Student: How does a binder grip a mostly helical patch where greasy side chains lie among charged and polar ones? The target is a RelE/StbE family mRNA interferase toxin from the Parcubacteria group, and the binder is a nanobody.

Target sequence: MPNKVTRIKYSPQFLRSVKKLPHHIQTKLEVREFIFKDDAFDARLDTHKLHGKDRDAWAYSIDHSYRVKFLFSDDGSVLYIKAGTHDEAY

Starting nanobody: QVQLQESGGGLVQPGGSLRLSCAASGFTVSDAVLSWVRQAPGEGREWVSSISAETGTTYYADSVKGRFTIARDNVKNTLYLLMDSLKSDDTAVYYCAKSFLNVLSPDFLRYWGQGTQVTVSS

Computed backbone of the complex, before any changes:
Amino acid sequence: MPNKVTRIKYSPQFLRSVKKLPHHIQTKLEVREFIFKDDAFDARLDTHKLHGKDRDAWAYSIDHSYRVKFLFSDDGSVLYIKAGTHDEAY
Amino acid sequence: QVQLQESGGGLVQPGGSLRLSCAASGFTVSDAVLSWVRQAPGEGREWVSSISAETGTTYYADSVKGRFTIARDNVKNTLYLLMDSLKSDDTAVYYCAKSFLNVLSPDFLRYWGQGTQVTVSS
């Protein structure tokens, strides 16, 4: 089975950050989340584990400039932490 | 492209009924959090009702509970608002709206139709 994501939870920080994104980035995020739910490691997402202070977190790309930071949970769900540019998300 | 088109508004007498429709394209109605929001003349927007994605759990403002029913039809890809026992206070333009990322909050209603007028004569 591919790396299917059955449930996504949004942290309050994520909800605040996503409202600040340009509207065209918000639209792209909806498309990328659809892909992410089907396969969290789809090559188009460039999903990767973070390092340093964020070493338990992961990120996937919305486009070349914007990312979603998230955590995997033990139950197969994902918690979105923050969306933003590379500097803002990390 | 997400598009929403409301219809079914009109003039009714107090105590009357109407069914509003919202034809959706660019997404499947059962996959989305969808809402009805109304705006009376000179007033701000007032949330009326929502239906959750997948499970179809329904939510209503206190002012319409027991009188209005939100429903969806996956074959026609259409959202409905069935309004019974209408009052003059229900006079408004009614909008259907789709949530961004299926967030169940009025603050995340990002895609809107153009609205349909409901007038309840007193």
């Amino acid at each position: 089975m591919p790396n299917k994501v059955t449930r996504i939870k949004y942290s309050p920080q994520f909800l605040r950050s996503v409202k600040k994104l340009p509207h065209h980035i918000q639209t792209k995020l909806e498309v990328r989340e659809f892909i992410f739910k089907d396969d969290a490691f789809d090559a188009r997402l460039d999903t990767h584990k973070l390092h340093g202070k964020d070493r338990d977190a992961w990120a996937y790309s919305i486009d070349h400039s914007y990312r979603v930071k998230f955590l995997f949970s033990d139950d197969g769900s994902v918690l979105y932490i923050k969306a933003g540019t590379h500097d803002e998300a990390y | 492209q997400v598009q929403l088109q409301e219809s079914g508004g009109g003039l009714v007498q107090p105590g009357g009924s109407l069914r509003l429709s919202c034809a959706a394209s660019g997404f499947t109605v059962s996959d989305a959090v969808l809402s009805w929001v109304r705006q009376a003349p000179g007033e701000g927007r007032e949330w009326v009702s929502s239906i959750s994605a997948e499970t179809g759990t329904t939510y209503y403002a206190d002012s319409v509970k027991g009188r209005f029913t939100i429903a969806r039809d996956n074959v026609k890809n259409t959202l409905y608002l069935l309004m019974d026992s209408l009052k003059s206070d229900d006079t408004a333009v009614y909008y259907c709206a789709k949530s961004f990322l299926n967030v169940l909050s009025p603050d995340f209603l990002r895609y809107w139709g153009q609205g349909t007028q409901v007038t309840v004569s007193s």

Tutor: It must cover the greasy parts without stranding polar groups. All structures and outcomes here are predicted, not measured. Numbering runs sequentially along each chain, with no antibody scheme. The starting contacts come from the binder's CDR3 loop, between K98 and Y111.

Student: Binder R110 lies against target H23 and hydrogen-bonds to its backbone. Does R110H favour binding or disfavour it?

Tutor: It strongly disfavours predicted binding. No reliable complex emerges, so there are no new contacts to explain why. The start remains the working design.

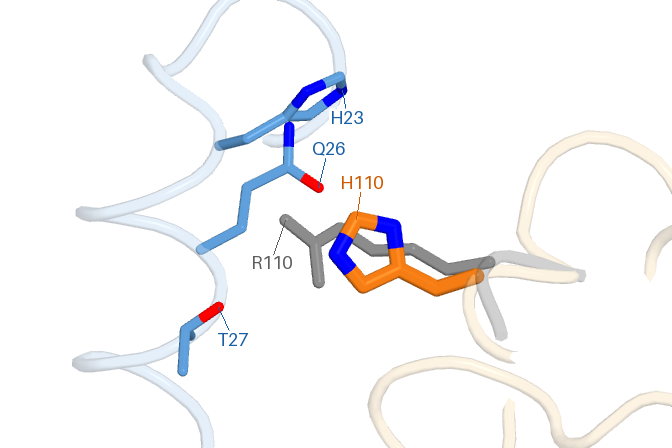
R110H beside target H23, Q26 and T27, with the old side chain gray, the new one orange and target residues blue. The close-ups each come from a single predicted structure, whose polar contacts are dashed; some don't hold up in repeat predictions, and the text doesn't count them.

Student: F100 touches target V18, Q26 and E30, and binder Y111 hydrogen-bonds to E30. Tighter or looser after F100L/Y111A?

Tutor: Tighter, as modelled, so this becomes the working design. L100 keeps Q26 and E30, A111 makes no lasting contact, and R110 loses its bond to H23. These losses don't explain the gain.

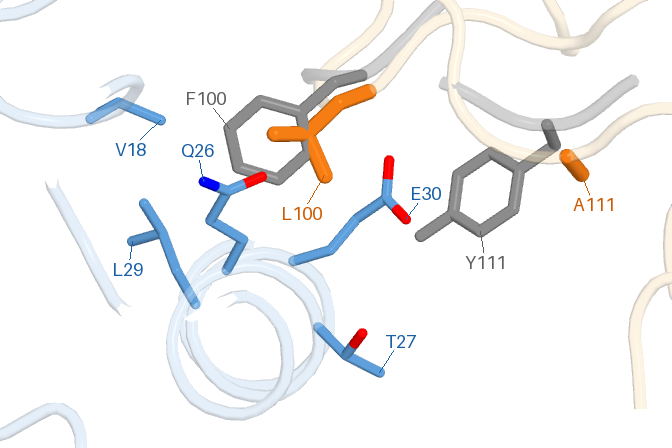
F100L/Y111A near target V18, Q26 and E30.

Student: R110 now hydrogen-bonds to target Q26. Is R110H better, worse or the same here?

Tutor: About the same in prediction, so arginine stays. H110 bonds to target H23, Q26 and T27, and L100 reaches V18, but binder L101 loses its backbone bond to target Y10. The changes may cancel.

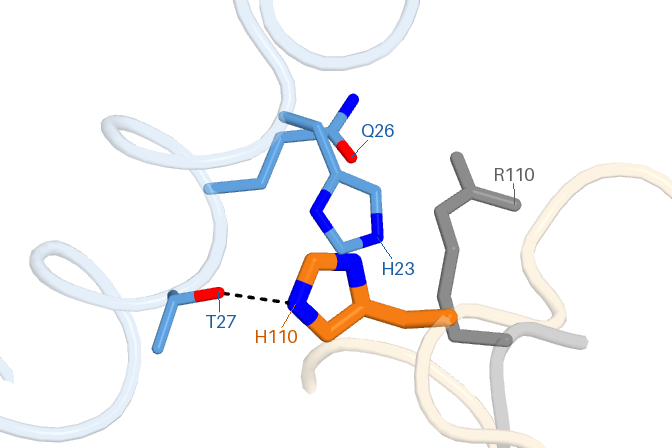
R110H with target H23, Q26 and T27.

Student: L100 rests against target Q26 and E30. Does L100H favour binding or disfavour it?

Tutor: It is predicted to disfavour it heavily, leaving no convincing placement. A polar ring may fit poorly against those side chains' carbon stems.

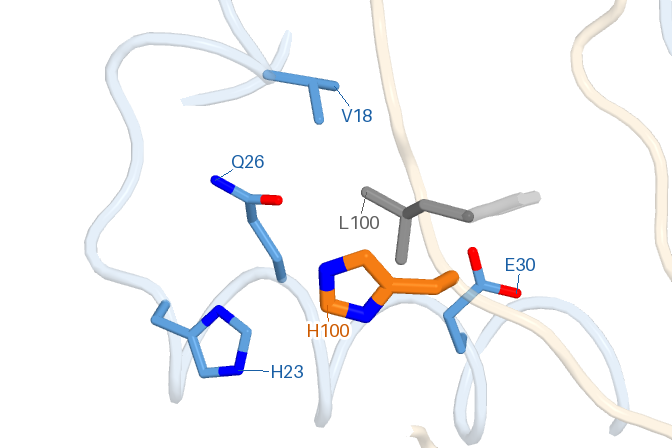
L100H near target V18, Q26 and E30.

Student: L101 nestles among target Y10, F14, L29 and E30, while binder D107 forms a salt bridge with target K19. Tighter or looser after L101I/D107F?

Tutor: Much looser, by prediction, with no dependable structure. Altered branching or the lost charge pair could be responsible; this round cannot separate them.

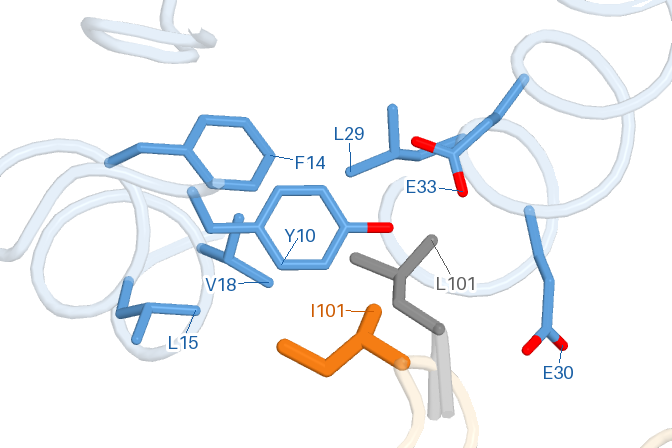
L101I laid onto the earlier design's pose, among target Y10, F14, L29 and E30.

Student: Is R110Y, replacing the arginine bonded to target Q26, better, worse or the same?

Tutor: Far worse for predicted binding, and the placement is uncertain. Tyrosine's larger ring may not fit where histidine can.

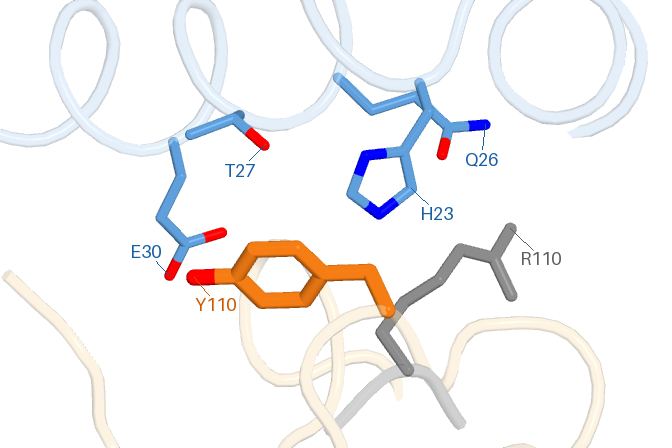
R110Y beside target H23, Q26 and T27.

Student: F108 covers target L15, V18 and K19. Does F108H favour binding or disfavour it?

Tutor: It sharply disfavours modelled binding, and no clear arrangement survives. Those greasy side chains and lysine's carbon stem probably prefer a nonpolar ring of phenylalanine's size.

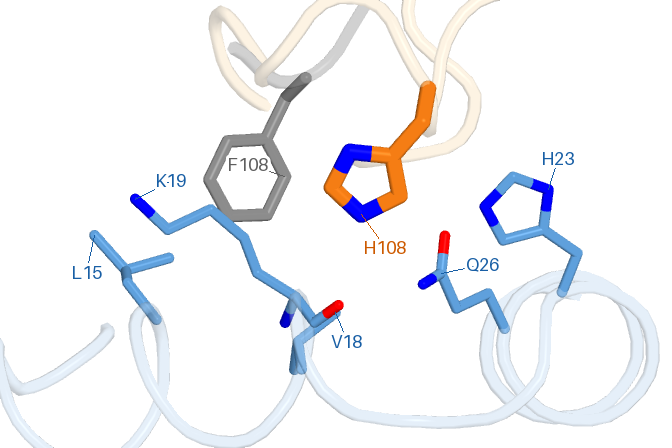
F108H laid onto the earlier design's pose, near target L15, V18 and K19.

Student: Back to L100, against target Q26 and E30. Tighter or looser after L100R?

Tutor: Far looser, in the prediction, with no trustworthy complex. Arginine might seem suited to E30, but binder K98 already pairs with it, and another positive charge may crowd the site.

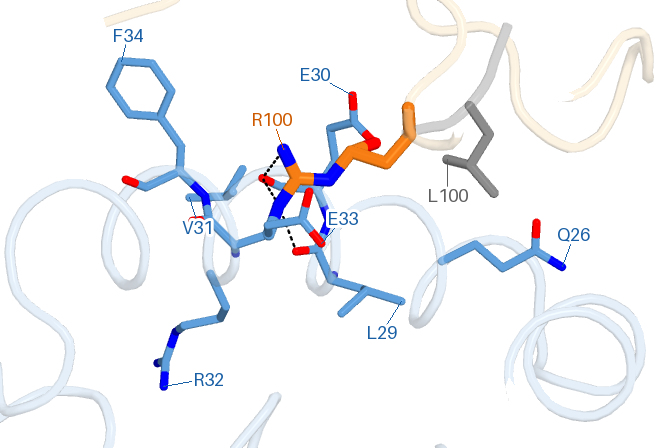
L100R near target Q26, E30 and E33.

Student: L100Q/N102H changes that same leucine and an asparagine that grazes target E30. Better, worse or the same?

Tutor: Much worse, as computed, and the placement is unresolved. A polar residue at 100 is again suspect, though N102H may contribute.

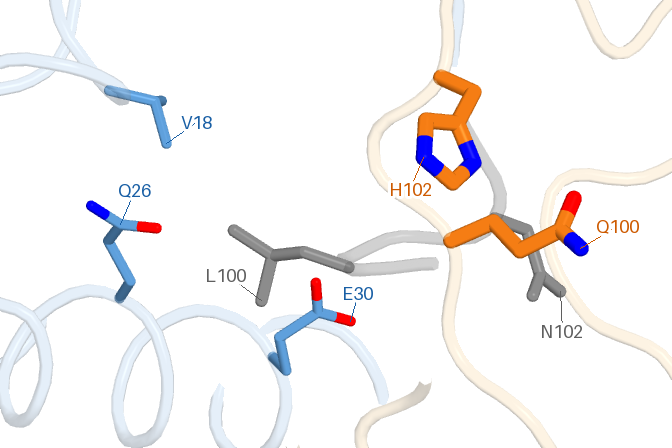
L100Q/N102H with target V18, Q26 and E30.

Student: L101 sits against target Y10, F14, L29 and E30, and binder F108 against target L15, V18 and K19. Does L101F/F108W favour binding or disfavour it?

Tutor: It strongly disfavours predicted binding, giving no settled complex. Both substitutions add bulk, so either side chain may overfill its space.

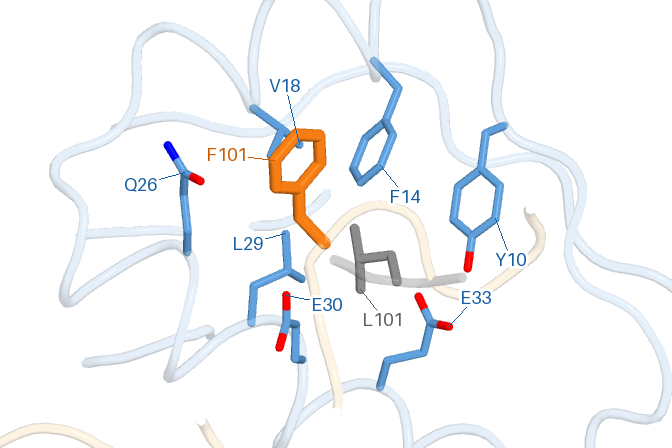
L101F among target Y10, F14, L29 and E30.

Student: Neither S105 nor A111 keeps contact with the target. Tighter or looser after S105D/A111Y?

Tutor: Tighter, by prediction, and both substitutions join the working design. The restored Y111 lies on target T27 and E30 and hydrogen-bonds to E30, while D105 just brushes target K19. Tyrosine's contacts and the added negative charge could each help.

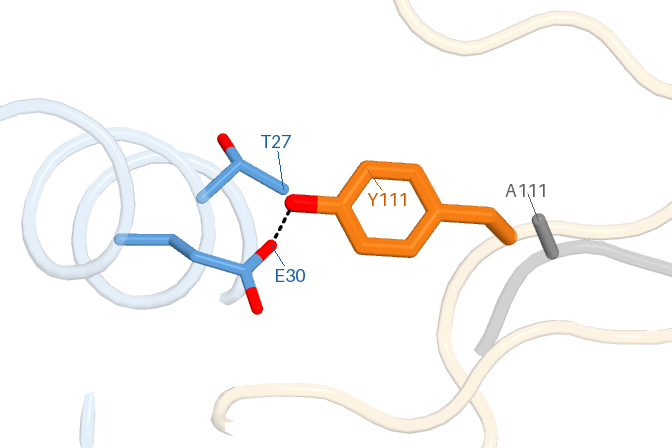
A111Y beside target T27 and E30.

Student: K98 forms a salt bridge with target E30, and L100 touches Q26 and E30. Is K98Y/L100I better, worse or the same?

Tutor: Far worse for modelled binding, with no reliable fit between the proteins. Losing the charge pair is a plausible cause, but isoleucine's shape may also matter.

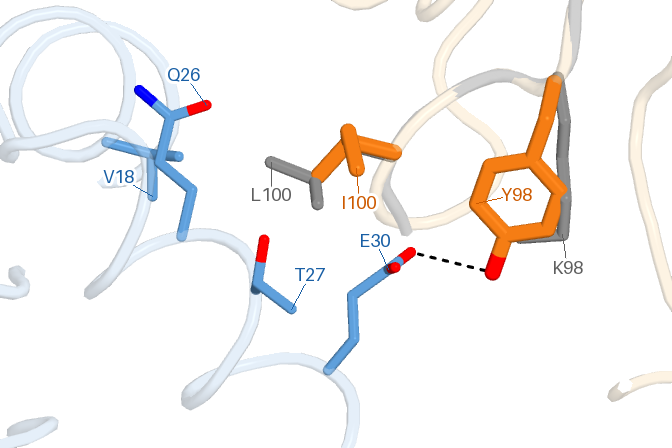
K98Y/L100I near target Q26, T27 and E30.

Student: Binder D31, in CDR1, has no stable target contact, and S99 only skims target E30. Does D31N/S99A favour binding or disfavour it?

Tutor: Neither, the prediction suggests, so the pair is not kept. Both positions stay peripheral, which may explain the tolerance, although Y111 slips off target T27.

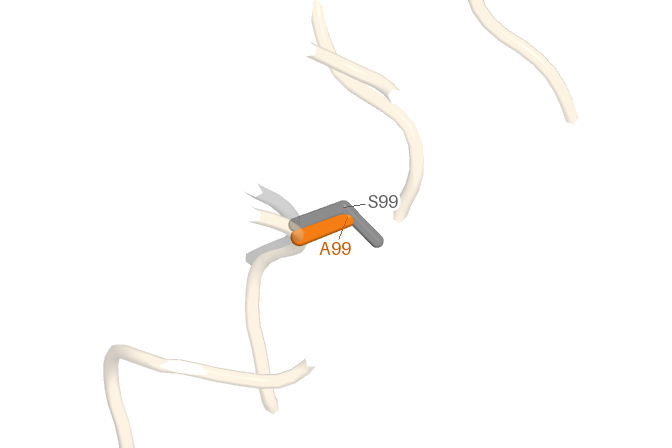
S99A, with no target residue close enough to draw.

Student: V103 leans on target Y10, and R110 hydrogen-bonds to target Q26. Tighter or looser after V103I/R110D?

Tutor: Much looser, as computed, and no credible complex forms. Aspartate may be too short to reach Q26, and it brings negative charge toward the helix carrying target E30. Isoleucine's branching could also play a part, since this round changes both positions.

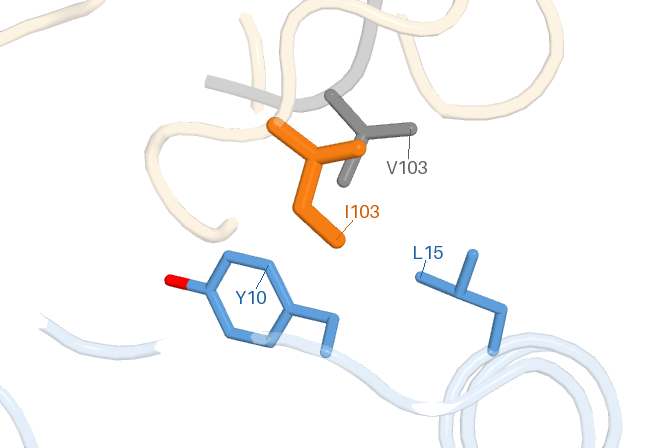
V103I beside target Y10 and L15.

Student: V103Y replaces that same valine against target Y10. Is it better, worse or the same?

Tutor: About the same, as modelled, and valine stays. Y103 touches target Y10 and L15, but F108 loses target V18 and Y111 loses target T27, possibly an even trade.

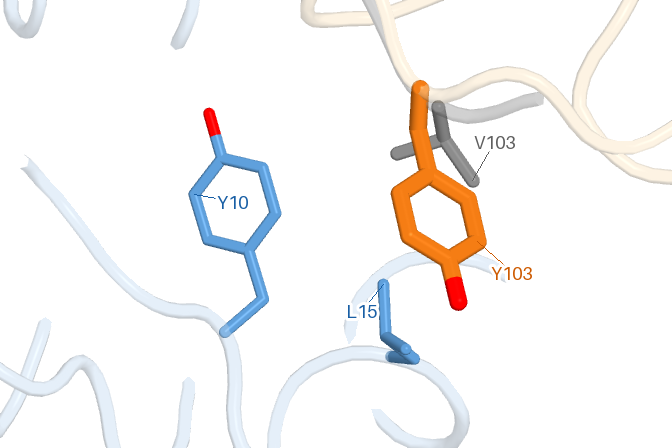
V103Y beside target Y10 and L15.

Student: L101 lies among target Y10, F14, L29 and E30, and its backbone hydrogen-bonds to E30. Does L101T favour binding or disfavour it?

Tutor: It is predicted to disfavour it severely, and the binder finds no definite position. Threonine is shorter and more polar, so it probably leaves this greasy hollow underfilled. Together with the isoleucine and phenylalanine variants, that suggests leucine's shape matters as well as its oiliness.

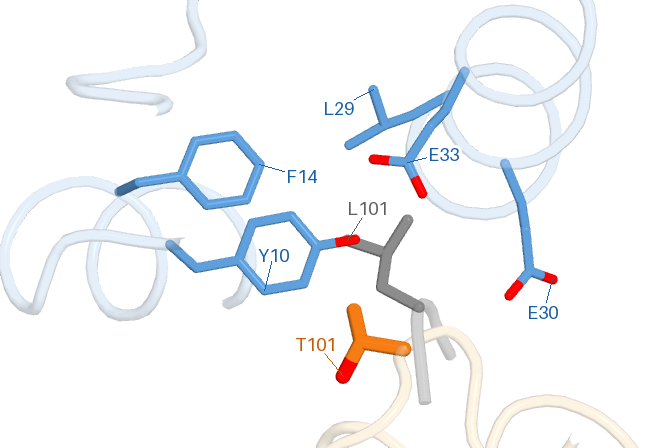
L101T laid onto the earlier design's pose, among target Y10, F14, L29 and E30.

Student: R110 still hydrogen-bonds to target Q26, now in a loop carrying D105 and Y111. Tighter or looser after R110H?

Tutor: Tighter, by prediction, so histidine enters the working design. H110 hydrogen-bonds to target H23, Q26 and T27 and rests against H23 and Q26, while Y111 gives up its contact with T27. A compact ring that can both donate and accept hydrogen bonds plausibly suits this polar cluster. The same substitution is far worse in the starting design and neutral after F100L/Y111A, so its value seems to depend on the rest of the loop.

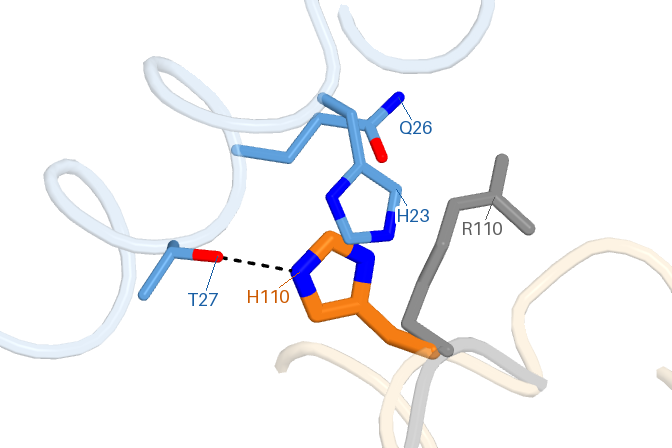
R110H among target H23, Q26 and T27.

Student: K98 pairs with the charge on target E30, and L100 lies along target Q26 and E30. Is K98Y/L100Y better, worse or the same?

Tutor: Far worse for predicted binding, with no well-defined complex, so the working design is unchanged. Tyrosine cannot make the salt bridge, and two large rings may crowd the space around E30. Either substitution could be responsible.

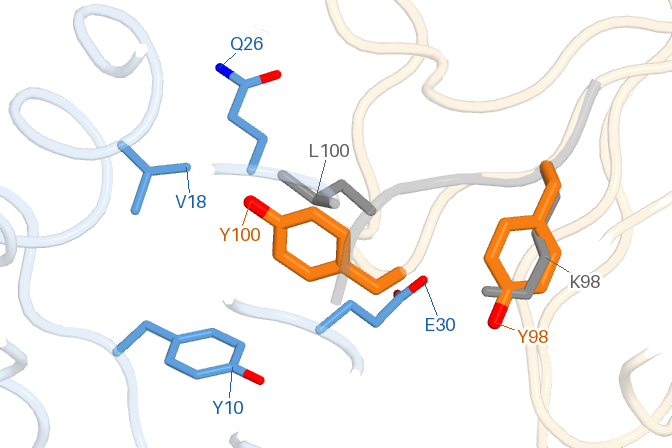
K98Y/L100Y laid onto the earlier design's pose, near target Y10, V18, Q26 and E30.

Student: Which design comes out best overall?

Tutor: The one that differs from the start by F100L/S105D/R110H. It is predicted to bind far better than the start, and its modelled interface is well defined.

Final nanobody: QVQLQESGGGLVQPGGSLRLSCAASGFTVSDAVLSWVRQAPGEGREWVSSISAETGTTYYADSVKGRFTIARDNVKNTLYLLMDSLKSDDTAVYYCAKSLLNVLDPDFLHYWGQGTQVTVSS

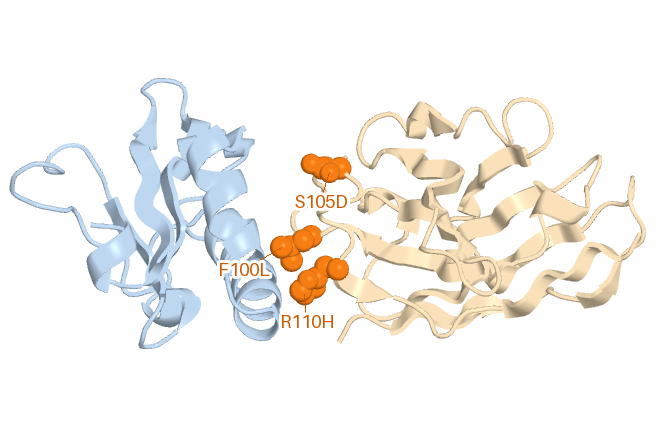
The whole final complex, with the target pale blue, the binder pale orange and the side chains that differ from the start as orange spheres.

Student: So what does this target want from a binder?

Tutor: The predictions favour a CDR3 with a closely fitted nonpolar centre. That means leucine at 101 among target Y10, F14 and L29, phenylalanine at 108 over target L15, V18 and K19, and leucine at 100 along target Q26 and E30. Position 103, against target Y10 and L15, accepts valine or tyrosine.

Around that centre they favour matched polar partners. Binder K98 and Y111 meet target E30, binder D107 pairs with target K19, and histidine at 110 bonds to target H23, Q26 and T27, though it helps only in the loop that also carries L100, D105 and Y111.

They disfavour polar or charged side chains at 100, threonine at 101, histidine at 108 and tyrosine at 110. Variants that enlarge 101 and 108 or remove either salt bridge also fare badly, but those substitutions come in pairs, so the blame is less certain.